Interviewer: The target is a DUF302 domain-containing protein from Campylobacter, possibly just one domain of it.
Target sequence: MFEHSKLAKEVNLEMRDTVVVAFGAPKAGTPLMQCEPSIALELPLKMVIYKDNDSKTVVAYRDIKDIAKSYGANCDEVVNKLSAAQSNFFKAITK
Starting binder, a 70-residue minibinder: MIKEEIPYKKPKDALKVFARPMLDIAEKGHKVIVIVVENGNYIPVVFIIDEDSEPPDESDLEILRSLIEN

Backbone model:
Amino acid sequence: MFEHSKLAKEVNLEMRDTVVVAFGAPKAGTPLMQCEPSIALELPLKMVIYKDNDSKTVVAYRDIKDIAKSYGANCDEVVNKLSAAQSNFFKAITK
Amino acid sequence: MIKEEIPYKKPKDALKVFARPMLDIAEKGHKVIVIVVENGNYIPVVFIIDEDSEPPDESDLEILRSLIEN
């Protein structure tokens, strides 16, 4: 018997199937942290995949451009590279 | 927030989309980080491969491969 889903049911709460994946390589993320160290809080970049109210499986994420803007980070070159990488994963998962 | 419907029955079935590029990087001997949180639980998988240590070994690679398989 697998205990983790049992614990959620024991508190009488239903949880929609939800997976967060954090992923990256230090080589990709280090230049961003060199530019703005505090943005390390947001790394590795993440996507969430979940079942919505209509039983559809959905992917969602925040573009690193928006995240970097909220940090006031002036790192356009590396941010654009990371945003393009996010877009590539997004395109791959939506095919 | 960017979001879109995807053609997978279960959220975990989509993990292969991330695991495959991460495996490709790891097989070339580069460090990767993959952390999965399923239904609010951090278990079962955390992979952090330090830049200062040896390249990923076969046991590390098998963990990543398991995310691609069924």
Everything here, structures and outcomes alike, is computed, not measured: each change in binding is how a structure prediction model rates that variant's interface. First candidate: Y8H. Is it something I'd regret ordering, binding-wise?

Designer: Y8 sits in the binder's loop before helix 1, where its backbone hydrogen-bonds to the target's T57. Probably, yes: binding is predicted to get worse, so the working design stays as it is. H8 keeps that backbone bond, and M1 even gains contact with the target's Y61 and R62. The contacts don't explain the loss.

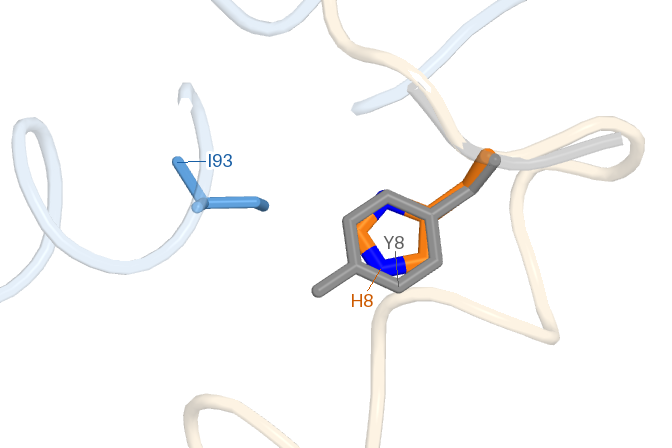
Close-up of Y8H, with the old side chain in gray, the new one in orange and the target's I93 in blue. Here and below, any dashes link polar atoms that lie close in one sampled model; the text goes by what most predictions agree on, which may be fewer bonds.

Interviewer: Next is E4A, in the binder's strand 1. Could you give me your verdict: a help, a hindrance, or neither for binding the target?

Designer: E4 pairs backbone to backbone with the target's V59, and its side chain lies against F90 and T94. The prediction is neither, really, so E4 stays. A4 keeps the V59 pairing and the F90 contact but loses T94, and neighboring K3 loses V58. The shared backbone bond probably matters more here than the side chain.

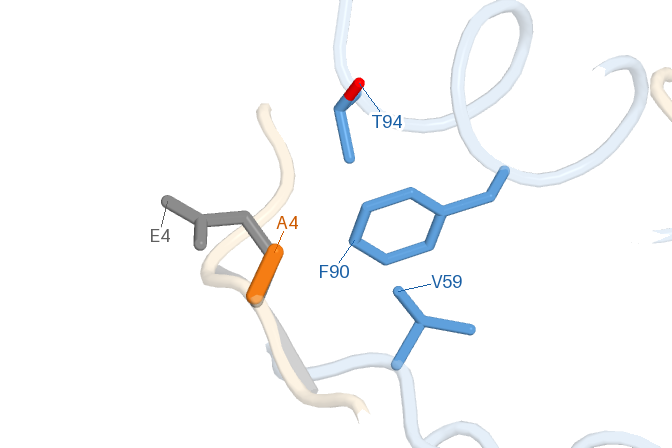
Close-up of E4A beside the target's V59, F90 and T94.

Interviewer: Now three replacements at once: I2K, E4A and N39I. Quick sanity check: gain, loss, or wash?

Designer: I2 pairs with Y61 of the target through its backbone and rests on Y61 and F90. E4 we've covered. N39, in strand 2, touches M15 and holds T18 through both backbone and side chain. The call is a predicted loss, and the working design is kept. The model gives no trustworthy placement for this variant, so its new contacts can't be read. E4A was neutral alone, which leaves the other two, or the combination, under suspicion.

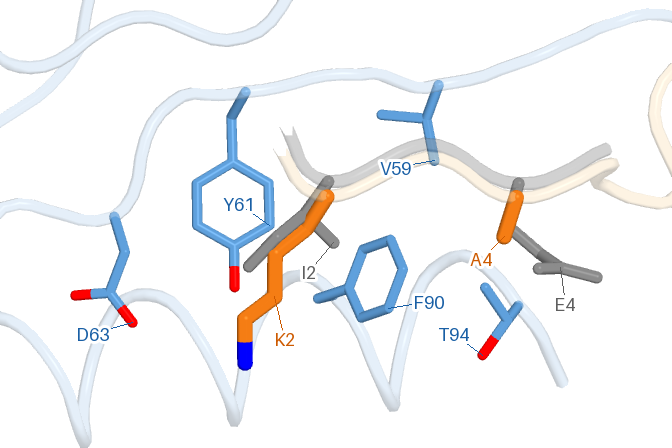
Close-up of I2K and E4A with the target's V59, Y61, D63, F90 and T94.

Interviewer: How would V17R, E38A and N39A together change the interaction with the target?

Designer: V17, on helix 1, sits against the target's A92 and I93. E38 touches V19 but lies near D17, which shares its negative charge. N39 makes the T18 and M15 contacts I just described. The trio is predicted to weaken the interaction severely, so none of it is carried forward. Again there's no reliable pose. A charged arginine facing A92 and I93 is a plausible culprit, but nothing here isolates it.

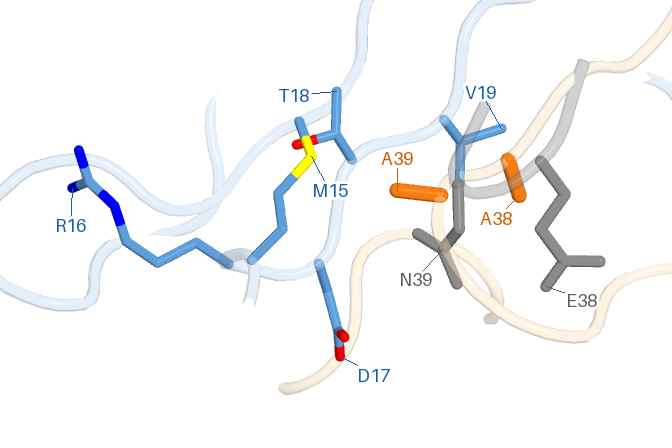
Close-up of N39A and E38A near the target's M15, R16, D17, T18 and V19.

Interviewer: Is the candidate with K3E, I33E and I35V something I'd regret ordering?

Designer: K3 lies along the target's V58 and A60. I33 and I35, in strand 2, pair through their backbones with G24 and A22, and I33 also touches the target's P44. You probably would: binding is predicted to get worse, and the working design doesn't change. The modelled pose is too uncertain to read. Two of the replacements bring in negative charge, one of them in place of a greasy isoleucine, which may be part of the trouble.

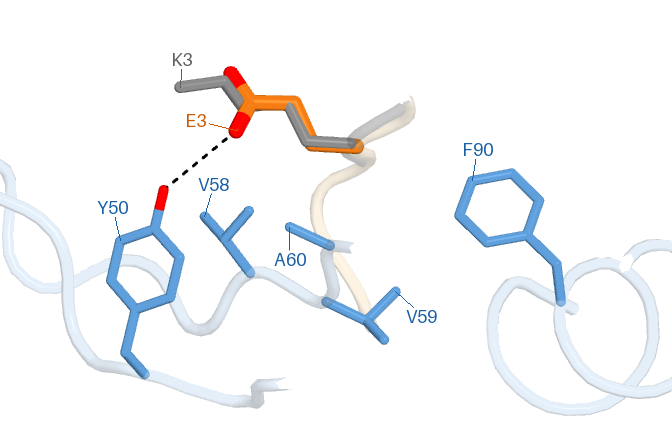
Close-up of K3E with the target's Y50, V58, V59, A60 and F90.

Interviewer: Your verdict on K3R, P7R and V34I: a help, a hindrance, or neither?

Designer: K3 has the V58 and A60 contacts, P7 leans on the target's K95, and V34 only grazes A22 and F23. Neither, by the prediction, so all three are dropped. R3 adds a hydrogen bond to Y50, R7 bonds to the backbone of K95, and the larger I34 reaches V21. Those extra contacts bring no predicted benefit, perhaps because they sit at places already adequately filled.

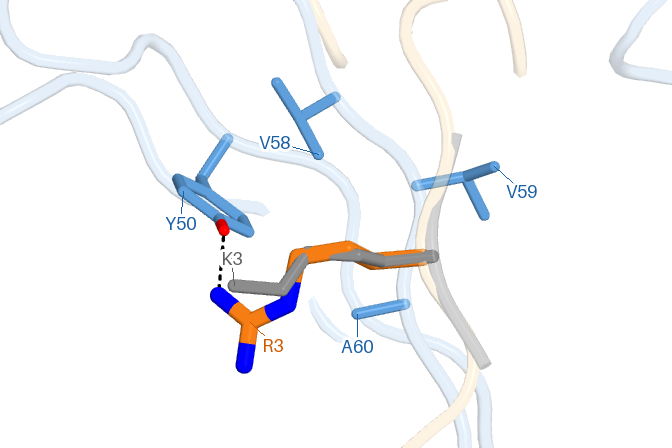
Close-up of K3R with the target's Y50, V58, V59 and A60.

Interviewer: A single replacement now, L15D on helix 1. Gain, loss, or wash?

Designer: L15 nestles against two target valines, V19 and V21. Expect a loss, and a large one; leucine stays. No dependable pose comes out, but the likely reason is simple: aspartate puts a negative charge where the target offers only greasy side chains. As the only replacement, it carries the whole effect.

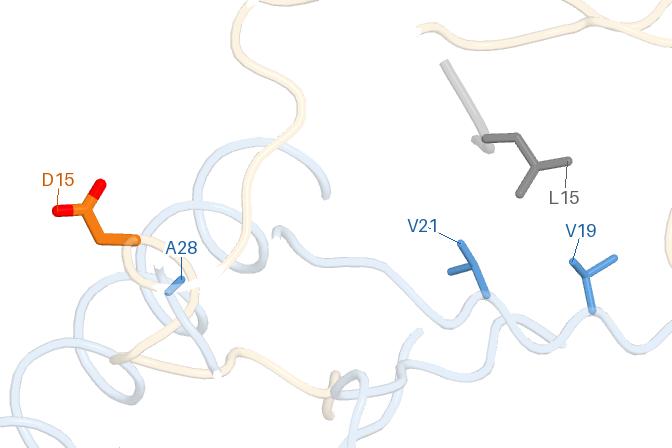
Close-up of L15D, laid onto the earlier design's pose, with the target's V19, V21 and A28.

Interviewer: How would N41D change the interaction with the target?

Designer: N41 is in a loop and just brushes the target's H4. It likely wouldn't change it, and N41 remains in the working design. D41 has no lasting contact with the target, so there was little to lose.

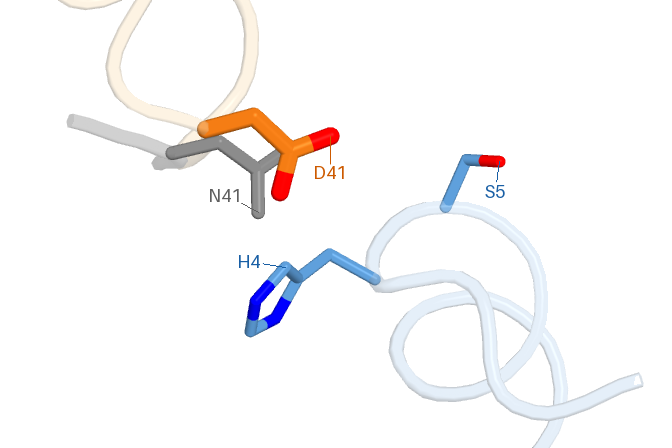
Close-up of N41D near the target's H4 and S5.

Interviewer: I2K returns, this time with E5L and K31R. Would I regret ordering that one?

Designer: I2 has its Y61 and F90 contacts, E5 lies on the target's K56, and K31 touches P26. Not really: predicted binding is unchanged, and the set isn't adopted. K2 keeps the backbone pairing with Y61 and forms a salt bridge with D63, opposite charges meeting, but gives up F90. L5 and R31 hold their old contacts. The trade at position 2 may roughly balance out.

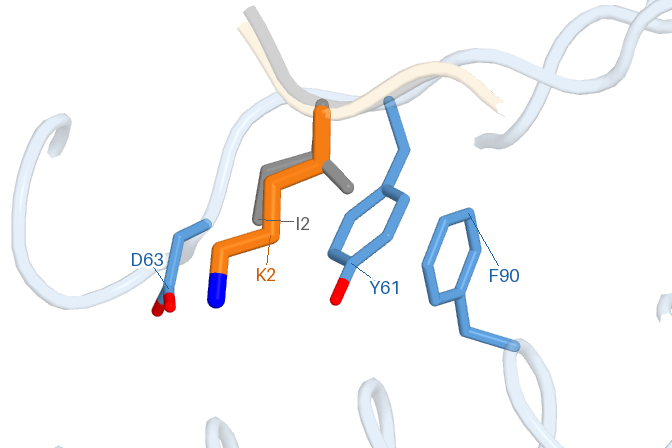
Close-up of I2K with the target's Y61, D63 and F90.

Interviewer: Then E4L, L15M and I43M. Help, hindrance, or neither?

Designer: E4 pairs with V59 and touches F90 and T94; L15 fills in against V19 and V21; I43, in strand 3, has no steady contact with the target at this stage. It's a predicted hindrance, so the working design holds. The pose is unreliable, and all three new side chains are greasy, so lost polarity at position 4 or altered shape at 15 could each contribute. The trial can't separate them.

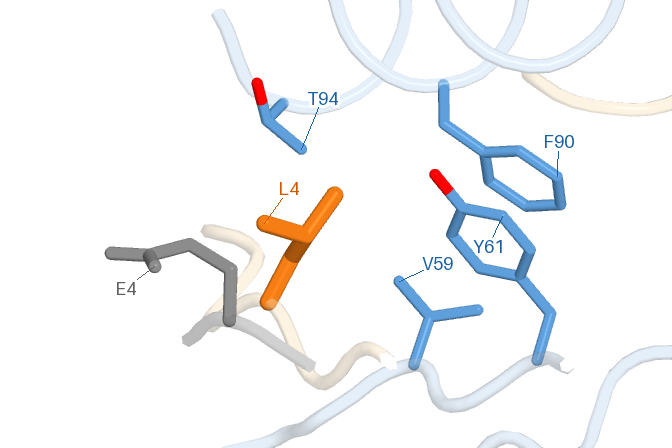
Close-up of E4L with the target's V59, Y61, F90 and T94.

Interviewer: E51D, in a binder loop. Gain, loss, or wash?

Designer: E51 makes no steady contact with the target. A wash, by the prediction, and E51 stays. D51 touches nothing steadily either, and the negative charge is preserved.

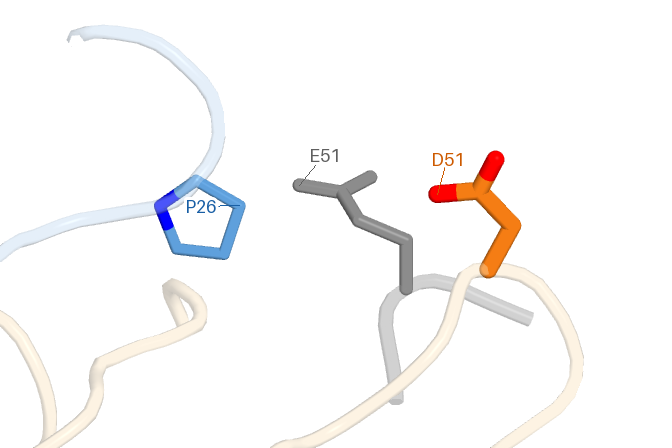
Close-up of E51D near the target's P26.

Interviewer: And K9R, how would that change the interaction?

Designer: K9 holds the target's K51 and T57 through its backbone. The replacement likely wouldn't change it, so lysine is kept. R9 makes the same backbone bonds and carries the same charge.

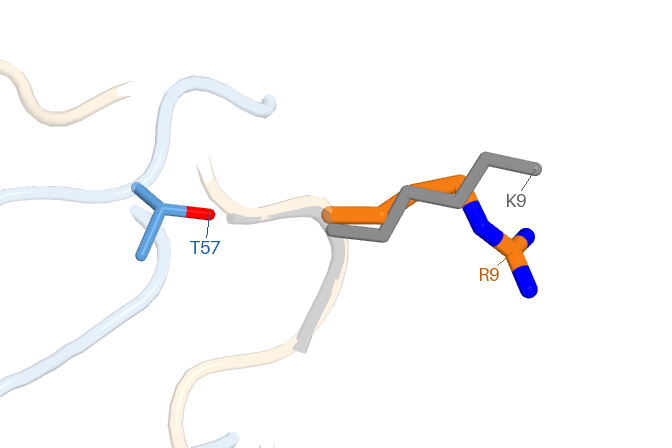
Close-up of K9R with the target's T57.

Interviewer: Is K3L, F18Y and V37F a set I'd regret ordering?

Designer: K3 covers V58 and A60. F18, on helix 1, is buried among the target's V21, F23, M47, F89 and I93. V37 pairs with V20 through its backbone. Probably: binding is predicted to worsen, and the working design stands. No pose is clear enough to interpret. Tyrosine would bring a polar hydroxyl into F18's greasy surroundings, a possible cause but not an isolated one.

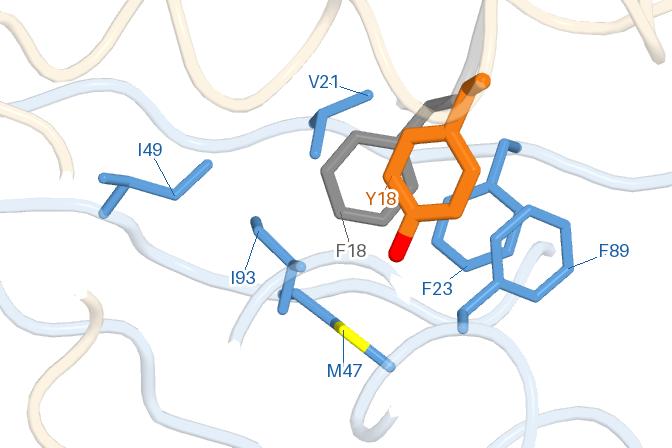
Close-up of F18Y, laid onto the earlier design's pose, with the target's V21, F23, M47, I49, F89 and I93.

Interviewer: Here I2K, Y8H and N39I come together. What's your verdict?

Designer: To recap, I2 touches Y61 and F90, Y8 bonds to T57 through its backbone, and N39 grips T18 and touches M15. This is a help, and a large one by prediction; all three go into the working design. K2 again reaches D63, H8 keeps T57, and I39 lets go of the target. N41 takes over, pairing with T18 and bonding to the backbone of M15, while Y42 also meets M15. Some contacts disappear: L15 with V21, M22 with G24, K31 with P26. The new hold around M15 and T18 may explain the gain, but Y8H alone looked harmful, so the credit belongs to the combination.

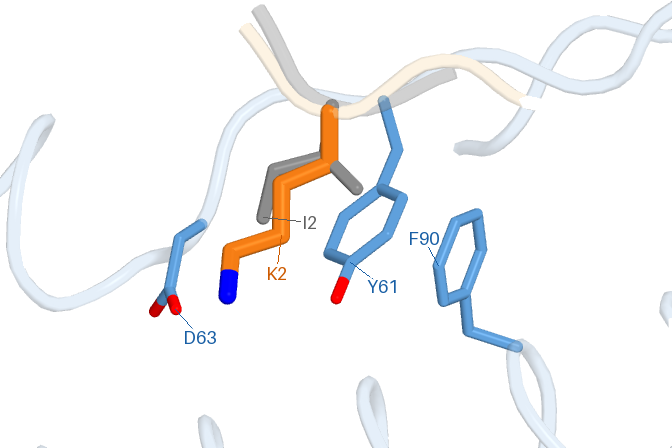
Close-up of I2K with the target's Y61, D63 and F90.

Interviewer: On top of that, P44E in strand 3. Gain, loss, or wash?

Designer: The binder's P44 barely meets the target's V20. A predicted gain, and E44 joins the working design. E44 now lies against V20, probably thanks to its longer side chain. F18 picks up I49 and V46 picks up A22, while A14 loses I49 and P21 loses F89. That's a mixed exchange, so the contacts explain the gain only partly.

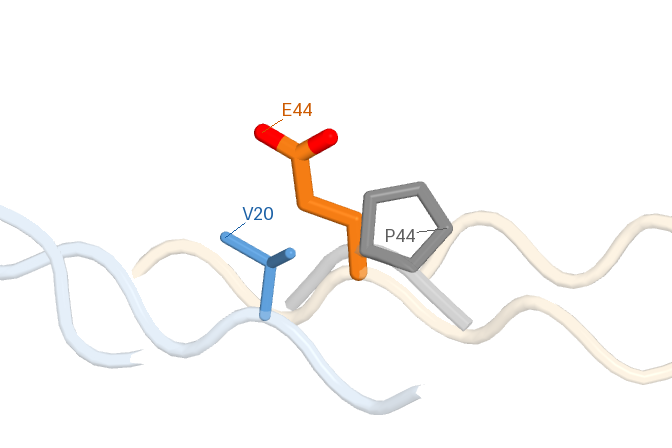
Close-up of P44E with the target's V20.

Interviewer: How would K9D, K12Y and Y42H change things?

Designer: K9 uses its backbone on K51 and T57, K12 scarcely meets V19, and Y42 covers M15, T18 and V20. Together they're predicted to weaken the interaction greatly, so the working design keeps its own residues. Oddly, D9 gains a salt bridge with K51, H42 hydrogen-bonds to T18, and N41 reaches D17. Y12 still scarcely meets V19. The contacts don't account for so large a loss.

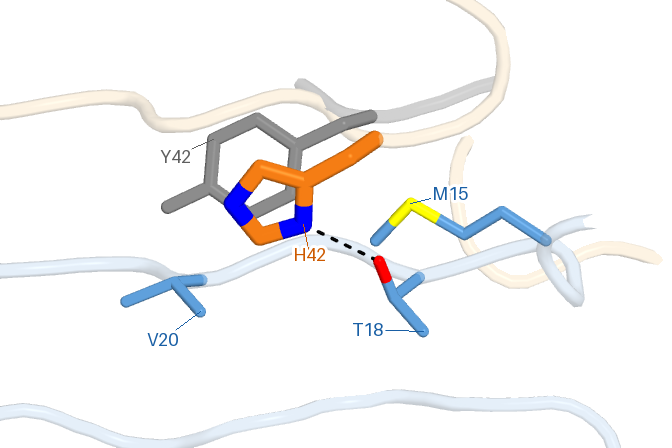
Close-up of Y42H with the target's M15, T18 and V20.

Interviewer: Would I regret ordering N41Q?

Designer: N41 now pairs with T18, touches M15 and bonds to its backbone. Not really; predicted binding is unchanged, and N41 is retained. Q41 keeps both bonds and adds one to D17, but no longer lies against M15. Both side chains are polar and uncharged, which probably explains the tolerance.

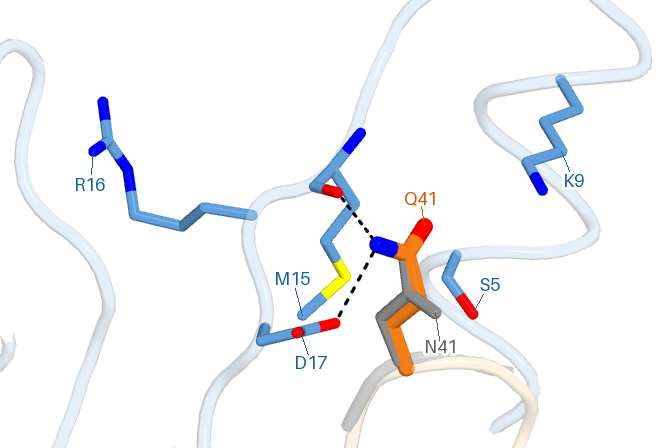
Close-up of N41Q with the target's S5, K9, M15, R16 and D17.

Interviewer: Last, K2R. Help, hindrance, or neither?

Designer: K2 pairs with Y61, touches F90 and forms the salt bridge with D63. Neither, by the prediction, so lysine stays. R2 trades that salt bridge for a hydrogen bond to Y61. Elsewhere E5 gains a salt bridge with K56, and P11 loses K51. The swaps seem to offset each other.

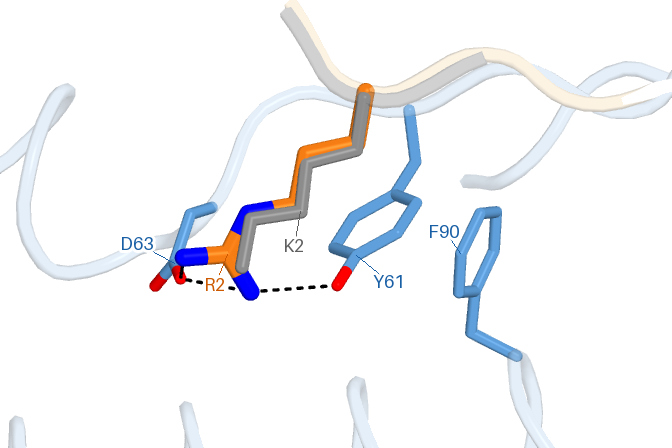
Close-up of K2R with the target's Y61, D63 and F90.

Interviewer: So which design comes out on top?

Designer: The working design with I2K, Y8H, N39I and P44E, predicted to bind far better than the start.
Final sequence: MKKEEIPHKKPKDALKVFARPMLDIAEKGHKVIVIVVEIGNYIEVVFIIDEDSEPPDESDLEILRSLIEN

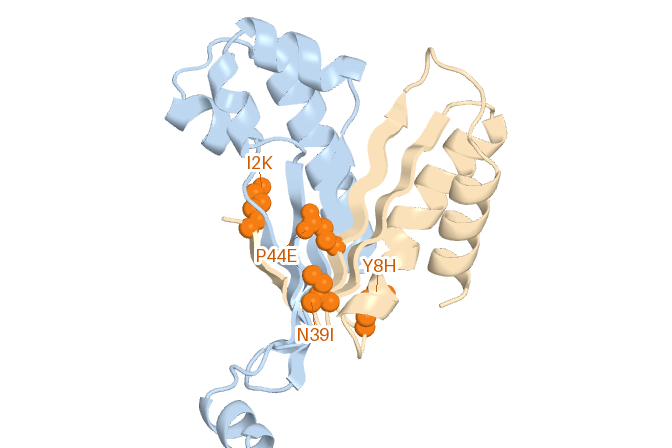
The whole final complex, target in pale blue and binder in pale orange, with side chains that differ from the start as orange spheres.

Interviewer: What does this target want from a binder?

Designer: The predictions favor three things. First, a greasy helix face: L15, V17 and F18 against the target's V19, V21, F23, M47, F89, A92 and I93. Avoid negative charge at 15, the clearest lesson here. Arginine at 17 and tyrosine at 18 appear only in losing groups, so they're suspects.

Second, strands that pair with the target's backbone. Strand 1 runs along T57 to Y61, and in the final model strand 3 runs along T18 to G24, where strand 2 paired at the start. Position 4 tolerates alanine, while 44 favors glutamate over proline.

Third, suitable polar residues at the edges. Position 2 accepts lysine or arginine near Y61 and D63, and 41 accepts asparagine or glutamine near M15 and T18. At 3, lysine or arginine looks safe; glutamate and leucine appear only in losing groups. Keep Y42 until its histidine replacement is tested alone.

And context matters: Y8H looks harmful alone yet belongs to the best combination, so a replacement's value can depend on its partners.